# Mutations in a nanobody designed against a Brevundimonas DUF86 protein

The target was a DUF86 domain-containing protein from Brevundimonas, possibly a single domain of it.

Target sequence: MSRRPVRALLQDIVDYGEEAVATVADLDGDAILAERFREHAVLRTVQIVGEASAQILQVRPQGIEGLALRDAAGLRNILVHGYAKARMDRVVIIVRRDVVALVNAAKAALATGEDYE

Starting nanobody (VHH) sequence: EVQLVESGGGLVQPGGSLTLSCAASGFTFSKYPLAWYRQAPGKKRELVAGIFPNGFTFYADSVKGRFTISRDNAKNSVYLQMNSLRAEDTAVYYCAAGDLRRSPKKSRYYWGQGTLVTVSS

Folding the sequences together gives this model.
């Protein structure tokens, strides 16, 4: 299995994290669950952010300063459908708070020019 | 004006294959998530597959492993490759584009006119 460069994984966090944030928009869990295309989009993009975070930690067990990669790696196990309102409301909070922070930190890491290998 | 035009439907035997195409115009195709929906007679319209600008895809459980969605941004087109077709896949198939980056009240959803797929012996 080929390993992707850490900078590519950081770019995935930015790209998919921004997609998750945009797709959540100003909605609550009920509004997201009412539209299956959106529900899938939110859950899958968050899952991809989690997987990218986990892969960075495989290369760099110490992580990257400013990035909460260990917490984010837990998102790779998120289920893609069958959510109740309360669970989706929790996902919305994670996206608006934790994913936003991770995206901003990933952008800052990319701006340094370091390859983090 | 936004247009989505499906093609490729037809009559096919169980186990057969079809490729649906959807040509889009009137919006910035590369920035929109695209989906295929279907509606069988007497049933509600259901999501079949979706694809996002970044290439991420998803599928309904009923078609996973048999259908593949793809997009070609240079041709403003989205495709649905349907393999191992079954009688329950018989439906009118619709291409859809939606701006999922906004709330449903502010979103713009565009639909094609549909293309009929009939799977029968």
């Amino acid at each position: 299995m080929s390993r992707r460069p850490v900078r590519a994984l950081l770019q995935d966090i930015v790209d998919y994290g921004e997609e998750a944030v945009a797709t959540v928009a100003d909605l609550d869990g009920d509004a997201i669950l009412a539209e299956r295309f959106r529900e899938h989009a939110v859950l899958r993009t968050v899952q991809i952010v989690g997987e990218a975070s986990a892969q960075i930690l495989q290369v760099r067990p110490q992580g990257i300063e400013g990035l909460a990669l260990r917490d984010a790696a837990g998102l790779r196990n998120i289920l893609v459908h069958g959510y109740a309102k309360a669970r989706m409301d929790r996902v919305v909070i994670i996206v608006r708070r934790d994913v936003v922070a991770l995206v901003n930190a990933a952008k800052a890491a990319l701006a340094t020019g370091e390859d983090y290998e | 004006e936004v247009q989505l035009v499906e093609s490729g439907g037809g009559l096919v035997q169980p186990g057969g294959s079809l490729t649906l195409s959807c040509a889009a115009s009137g919006f910035t195709f590369s920035k929109y998530p695209l989906a295929w929906y279907r509606q069988a007679p007497g049933k509600k319209r259901e999501l079949v597959a979706g694809i996002f600008p970044n290439g991420f895809t998803f599928y309904a459980d009923s078609v996973k492993g048999r259908f593949t969605i793809s997009r070609d941004n240079a041709k403003n087109s989205v495709y649905l490759q349907m393999n191992s077709l079954r009688a329950e896949d018989t439906a009118v198939y619709y291409c859809a584009a939606g701006d999922l980056r906004r709330s449903p009240k502010k979103s713009r959803y565009y639909w094609g006119q549909g293309t009929l797929v009939t799977v029968s012996s």

The site was mostly helical. It included the target's aromatic Y16, F37 and H40, aliphatic A41 and I48, polar T45, acidic E19 and E35, and basic R36, R38 and R44.

All structures and binding effects described here were computed, and experiments might show something different. Residues are numbered sequentially along each chain, without an antibody numbering scheme. Each candidate was compared with the reference, the best design up to that point. The first reference was the starting nanobody, which could not be placed reliably on the target.

## R108Y

R108Y, in CDR3, was predicted to be tolerated, with no appreciable change. Exchanging a positive charge for an aromatic ring left the nanobody without a defined binding mode, and the starting design remained the reference.

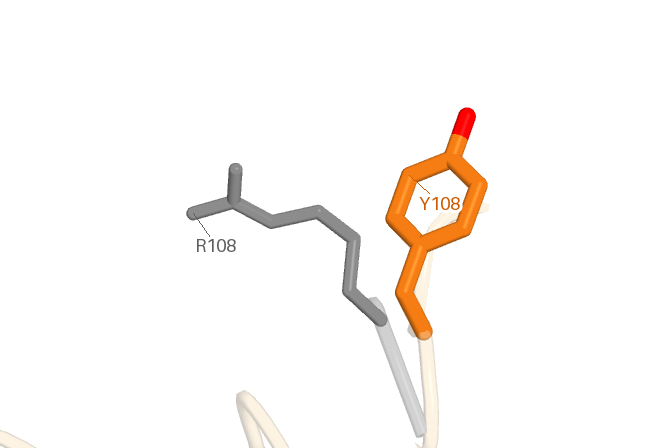
R108Y is shown with no target residue near enough to draw; close-ups use gray for the old side chain, orange for the new and blue for target residues. Throughout, dashed lines are the polar contacts of just the one model drawn; some don't hold up in repeat predictions, and the text doesn't count them.

## G50W/F52L/F56Q/R102Q

The combination G50W/F52L/F56Q/R102Q was predicted to be damaging and was dropped. It added a bulky ring to CDR2, removed two others from that loop and neutralized a CDR3 charge. Neither design had a dependable placement, so contacts could not explain the decline.

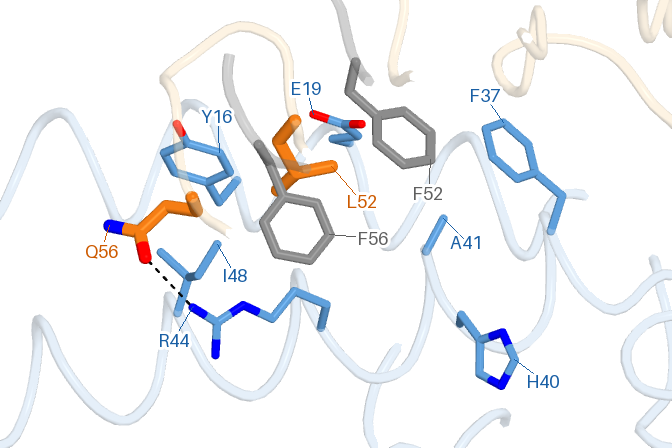
F56Q and F52L are shown with target Y16, E19, F37 and R44.

## F56G/G98V/S103T/R108Y

F56G/G98V/S103T/R108Y was predicted to be strongly advantageous and became the reference. A defined interface emerged, in which binder G56 in CDR2 made a backbone hydrogen bond to target Y16, and binder V98 in CDR3 rested against target F37. Binder T103 and Y108 made no persistent contact.

Removing the ring at 56 may have let CDR2 approach the target, while valine offered a nonpolar partner for F37. Because all four mutations arrived together, none could be credited individually.

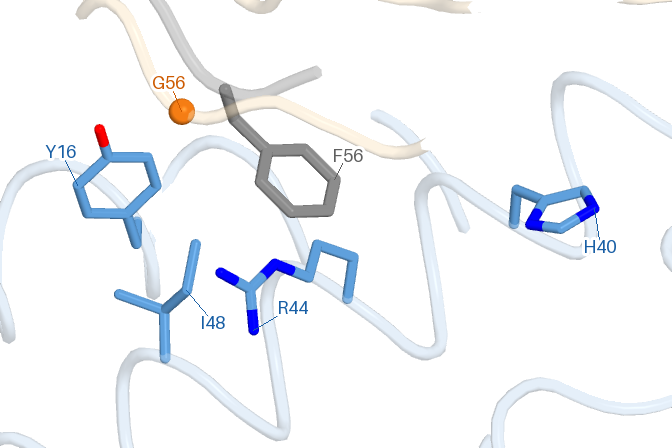
F56G is shown with target Y16, H40, R44 and I48.

## S107D

In CDR3, S107D was predicted to be damaging and was not kept. The serine had hydrogen-bonded to target E35 and R38. Aspartate formed a salt bridge with R38 but also brought its negative charge against E35. Repulsion probably outweighed the new pairing, whereas a neutral hydroxyl could serve both oppositely charged neighbours.

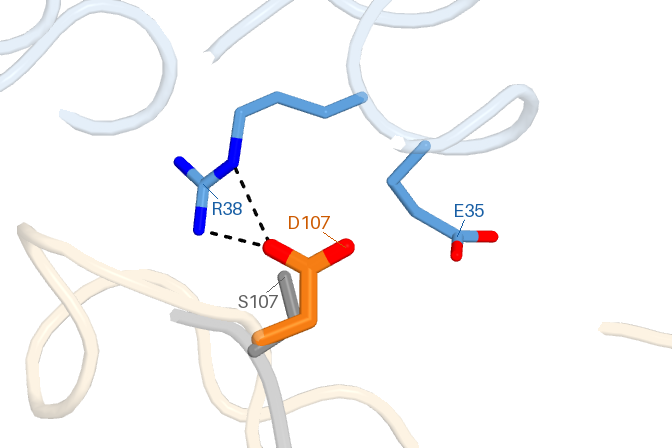
S107D is shown beside target E35 and R38.

## F52Y

The CDR2 mutation F52Y was predicted to be severely damaging. The phenylalanine had been seated against target E19, A41, R44 and T45, and with tyrosine no reliable complex was obtained. Only a hydroxyl had been added, suggesting that this patch lacked the room or the hydrogen-bonding geometry to accept it.

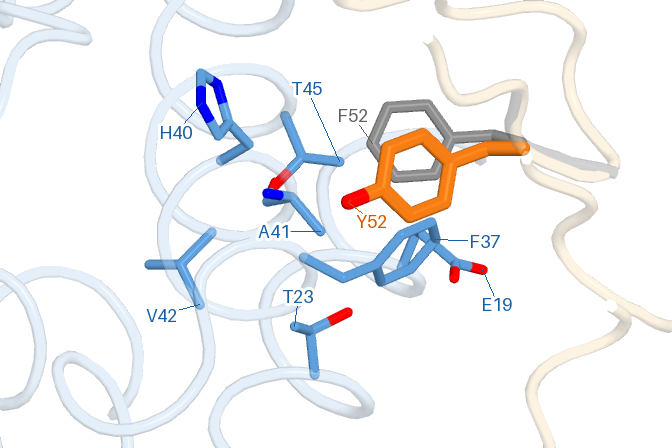
F52Y is overlaid on the reference pose near target E19, A41 and T45.

## G56K

G56K was predicted to be highly damaging. Glycine had provided a backbone hydrogen bond to target Y16, whereas the lysine candidate had no clear binding mode. A long cationic side chain may have crowded this close approach and been repelled by nearby target R44.

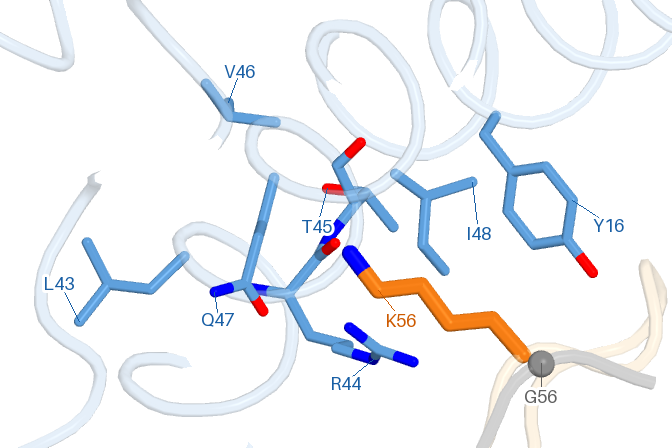
G56K is overlaid on the reference pose near target Y16, R44 and I48.

## L100S

L100S, in CDR3, was predicted to be advantageous and was carried forward. Leucine had lain against target T23, F37 and R38 and made a backbone hydrogen bond to R38, while serine only grazed R38. The loss of contacts did not explain the gain, although a small polar residue may have been easier for the loop to accommodate.

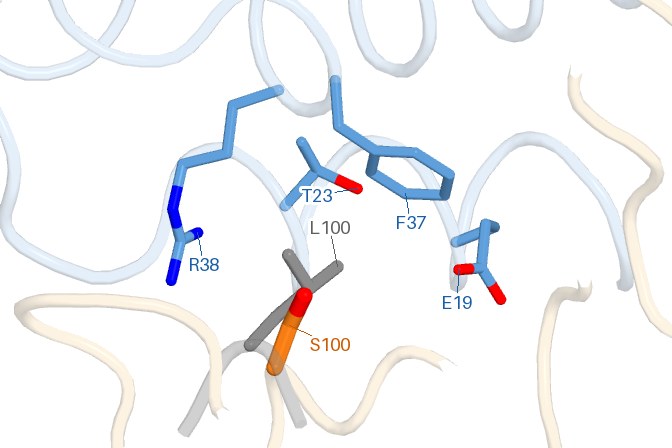
L100S is shown with target E19, T23, F37 and R38.

## L34M

The CDR1 mutation L34M was predicted to be tolerated but neutral, so the reference stood. Leucine had no lasting contact with the target, and methionine only brushed target F37. This fitted a conservative hydrophobic exchange at a position contributing little to the interface.

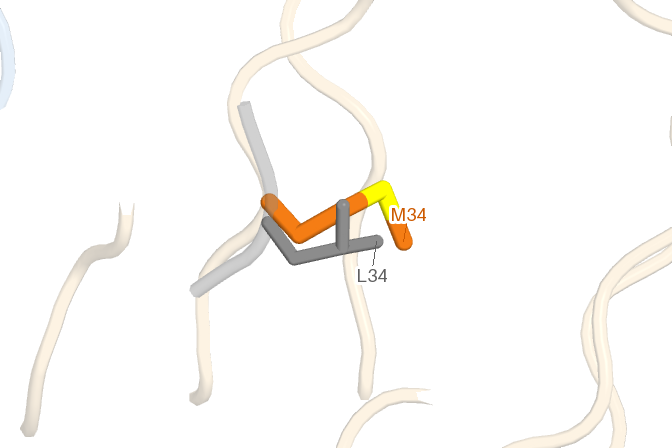
L34M is shown with no target residue close enough to draw.

## F52Y/P53S/Y59L/K106R

Together, F52Y/P53S/Y59L/K106R were predicted to be severely damaging, and the nanobody could no longer be positioned with confidence. In the reference, binder F52 contacted target Y16, E19, A41, R44 and T45. The other contacts were marginal: binder P53 with target E19, Y59 with target H40, and K106 with target E35 and R38. F52Y had caused a similar loss alone and may have been sufficient here, leaving the other effects unresolved.

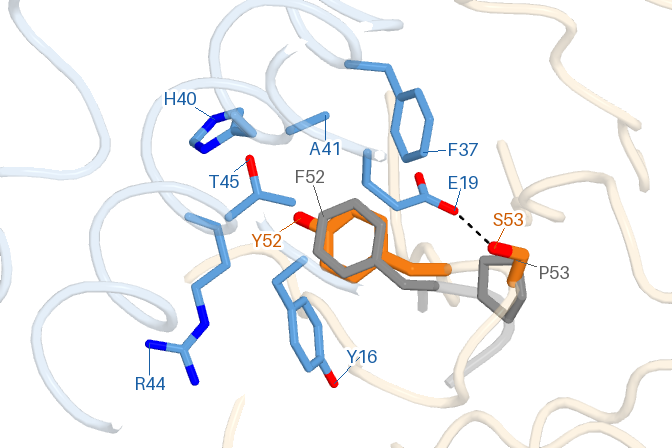
F52Y and P53S are shown with target Y16, E19, A41, R44 and T45.

## Y109Q

Y109Q was predicted to be damaging and was set aside. The CDR3 tyrosine had hydrogen-bonded to target E35, whereas glutamine made only glancing contact with target E35 and F37. Glutamine can also donate hydrogen bonds, but its shorter, more flexible side chain apparently filled this position less well than the ring.

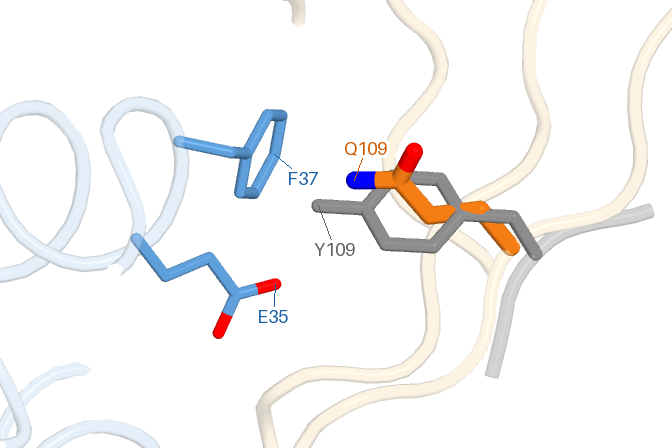
Y109Q is shown beside target E35 and F37.

## G56V/V98I/S100L/Y109A

The candidate carrying G56V/V98I/S100L/Y109A was rejected, as the combination was predicted to be strongly damaging. Binder V56 traded the backbone hydrogen bond to target Y16 for packing against Y16 and I48. Binder I98 stayed on target F37, and L100 regained its earlier contacts with target T23, F37 and R38. Binder A109 lost the hydrogen bond to target E35, and binder D61 no longer met target H81.

The added hydrophobic contact seemed not to compensate for the lost interactions. This set also reversed the favorable L100S mutation.

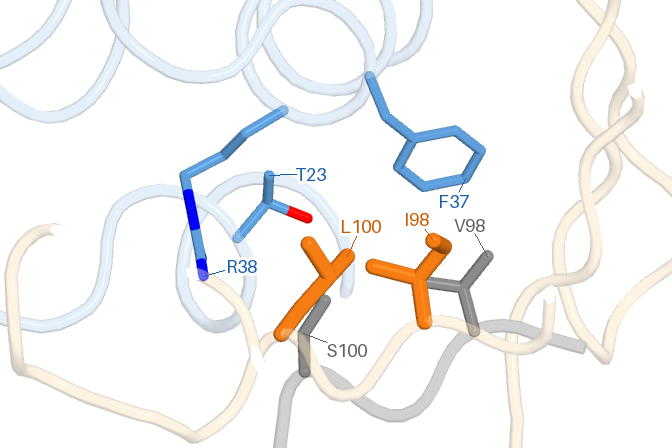
S100L and V98I are shown with target T23, F37 and R38.

## Y109H

Y109H was predicted to be tolerated, roughly matching the reference without replacing it. Histidine gave up the hydrogen bond to target E35 and touched it only lightly, while binder T103 gained a backbone hydrogen bond to target R38. That new bond, or the retention of an aromatic ring, may explain why histidine fared better than glutamine.

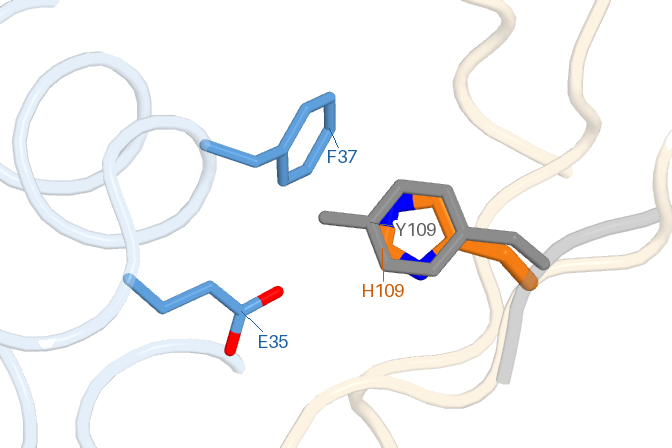
Y109H is shown beside target E35 and F37.

## F58Y

In CDR2, F58Y was predicted to be severely damaging. The phenylalanine had nestled among target F37, H40, A41 and R44, and the tyrosine candidate had no trustworthy placement. As at binder position 52, the hydroxyl may have been too bulky or too costly to bury at a closely fitted surface.

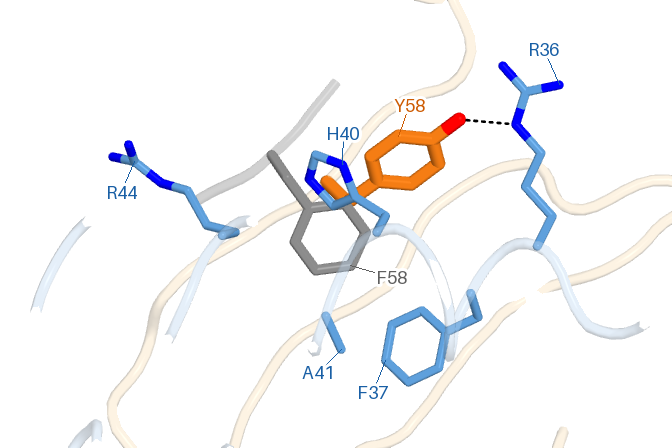
F58Y is shown with target R36, F37, H40, A41 and R44.

## G56V

On its own, G56V was predicted to be damaging. Valine lay against target Y16 and I48, but the backbone hydrogen bond to Y16 disappeared, as did the contact between binder F52 and target R44. Together with the lysine result, this suggested that glycine's small size or backbone freedom helped CDR2 to seat. Glycine was retained.

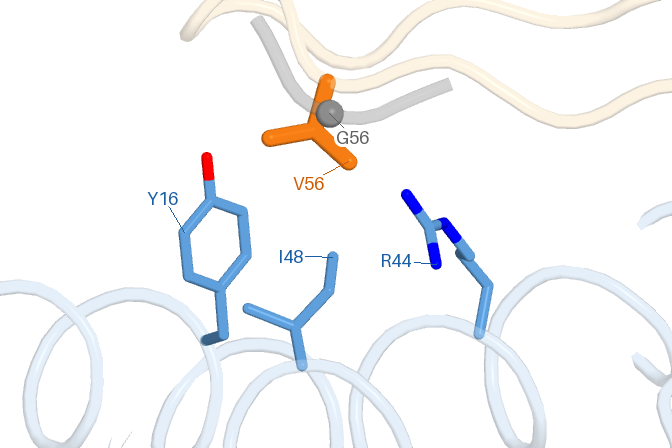
G56V is shown with target Y16, R44 and I48.

## A35F/S100N/S107T/Y109H

A35F/S100N/S107T/Y109H was predicted to be highly damaging and yielded no well-defined complex. In the reference, binder A35 sat against target F37, S100 skimmed target R38, and both S107 and Y109 hydrogen-bonded to target E35. A large ring at 35 could have collided with F37, but this was not tested separately. Only Y109H had been tried alone, with little effect.

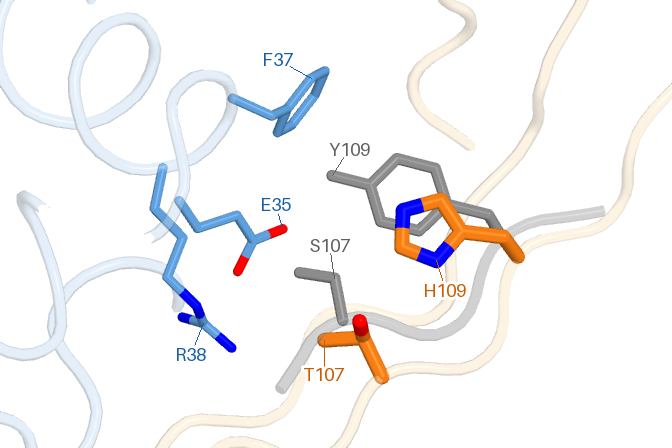
S107T and Y109H are overlaid on the reference pose near target E35, F37 and R38.

## N54E/V98L/P104A/S107T

The set N54E/V98L/P104A/S107T was predicted to be strongly damaging, and the nanobody shifted on the target. Binder N54 had engaged target Y16 through packing and a backbone hydrogen bond; E54 instead contacted target R44 and I48, forming a salt bridge with R44. Binder L98 still met target F37. Position 104 lost its faint contacts with target L27 and R38, and position 107 its hydrogen bond to target E35.

Elsewhere, binder F52 exchanged target E19 and T45 for H40, which binder L47 lost. Binder S100 gained a hydrogen bond to target E19 and contact with T23. The new interactions apparently did not make up for the original arrangement, though no single mutation could be blamed.

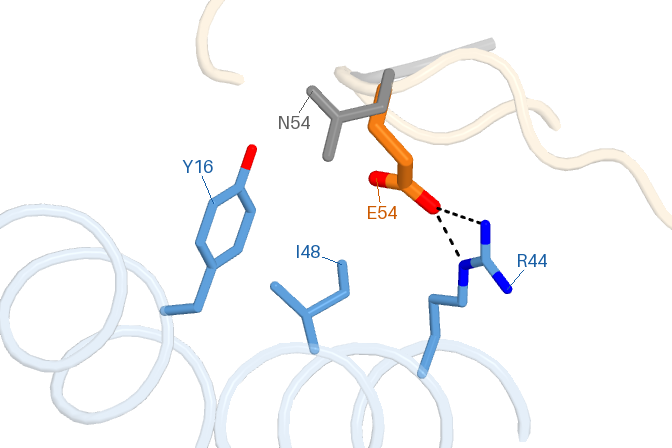
N54E is shown near target Y16, R44 and I48, with the earlier binder overlaid on the candidate's pose.

## F52N

F52N was predicted to be severely damaging. The ring had spanned target Y16, E19, A41, R44 and T45, and with a small amide in its place the binding mode became uncertain. Since tyrosine had also fared poorly, the position appeared to need both the size and the nonpolar character of phenylalanine.

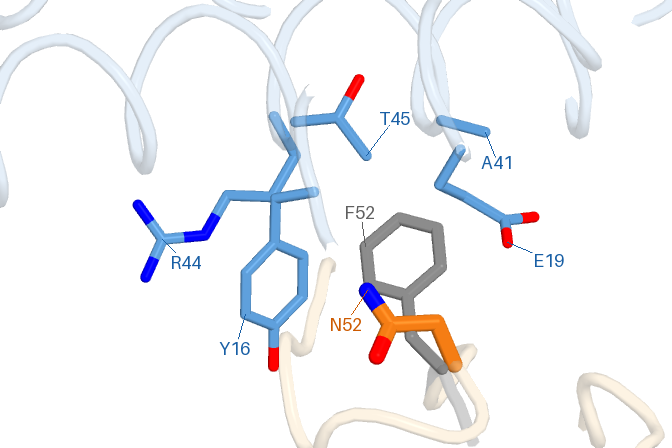
F52N is overlaid on the reference pose near target Y16, E19, A41, R44 and T45.

## T57A

The CDR2 mutation T57A was predicted to be advantageous and entered the reference. Both residues made a backbone hydrogen bond to target R44, so that bond did not require the threonine side chain. The contact between binder D61 and target H81 was lost. These contacts did not account for the improvement.

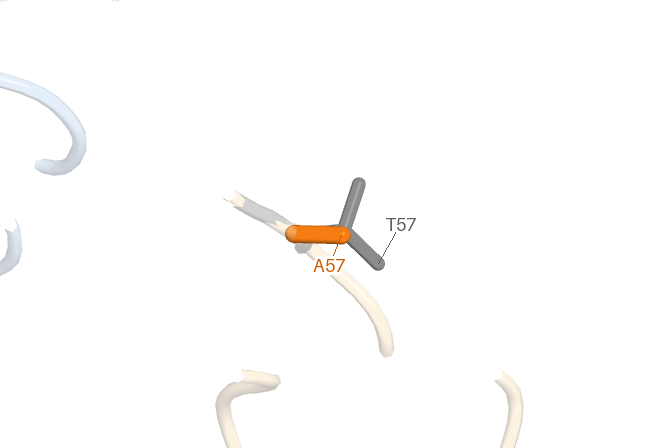
T57A is shown with no target residue close enough to draw.

## F56G/T57A/G98V/L100S/S103T/R108Y

The best design overall carried F56G/T57A/G98V/L100S/S103T/R108Y. These mutations were together predicted to be strongly advantageous over the start, and the interface was modelled with moderate confidence.

Final sequence: EVQLVESGGGLVQPGGSLTLSCAASGFTFSKYPLAWYRQAPGKKRELVAGIFPNGGAFYADSVKGRFTISRDNAKNSVYLQMNSLRAEDTAVYYCAAVDSRRTPKKSYYYWGQGTLVTVSS

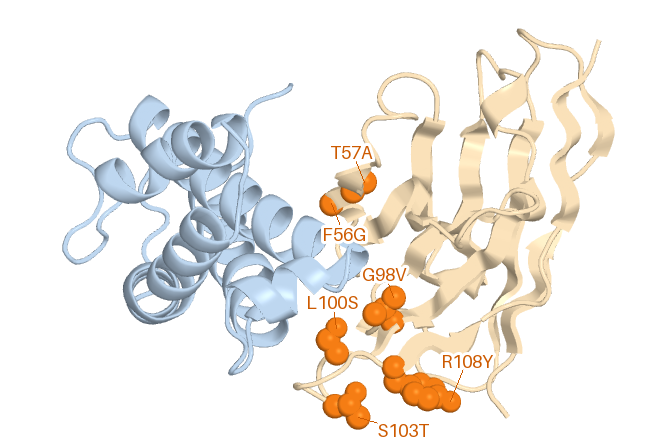
The final complex is shown with the target in pale blue, the binder in pale orange and the side chains that differ from the start as orange spheres.

## What the predictions favored

The predictions favored an interface built on CDR2, with phenylalanine at binder positions 52 and 58 covering the helical surface around target A41 and R44. Between them, binder N54 and G56 made backbone hydrogen bonds to target Y16, and binder A57 made one to target R44. Glycine was preferred at 56, and alanine over threonine at 57.

Target F37 was surrounded by the binder's nonpolar P33, A35, F58 and V98 and by framework L47, although individual contributions were mostly untested. Near target E35 and R38, the predictions favored neutral hydrogen-bonding residues in CDR3: serine at 107 and tyrosine at 109, where histidine was also tolerated. At 100, serine was preferred to leucine.

The changes to avoid were tyrosine at 52 or 58, asparagine at 52, lysine or valine at 56, a negative charge at 107 and glutamine at 109. Extra packing or a new salt bridge brought no predicted benefit in candidates that also lost the backbone hydrogen bonds from CDR2 to target Y16 at position 54 or 56.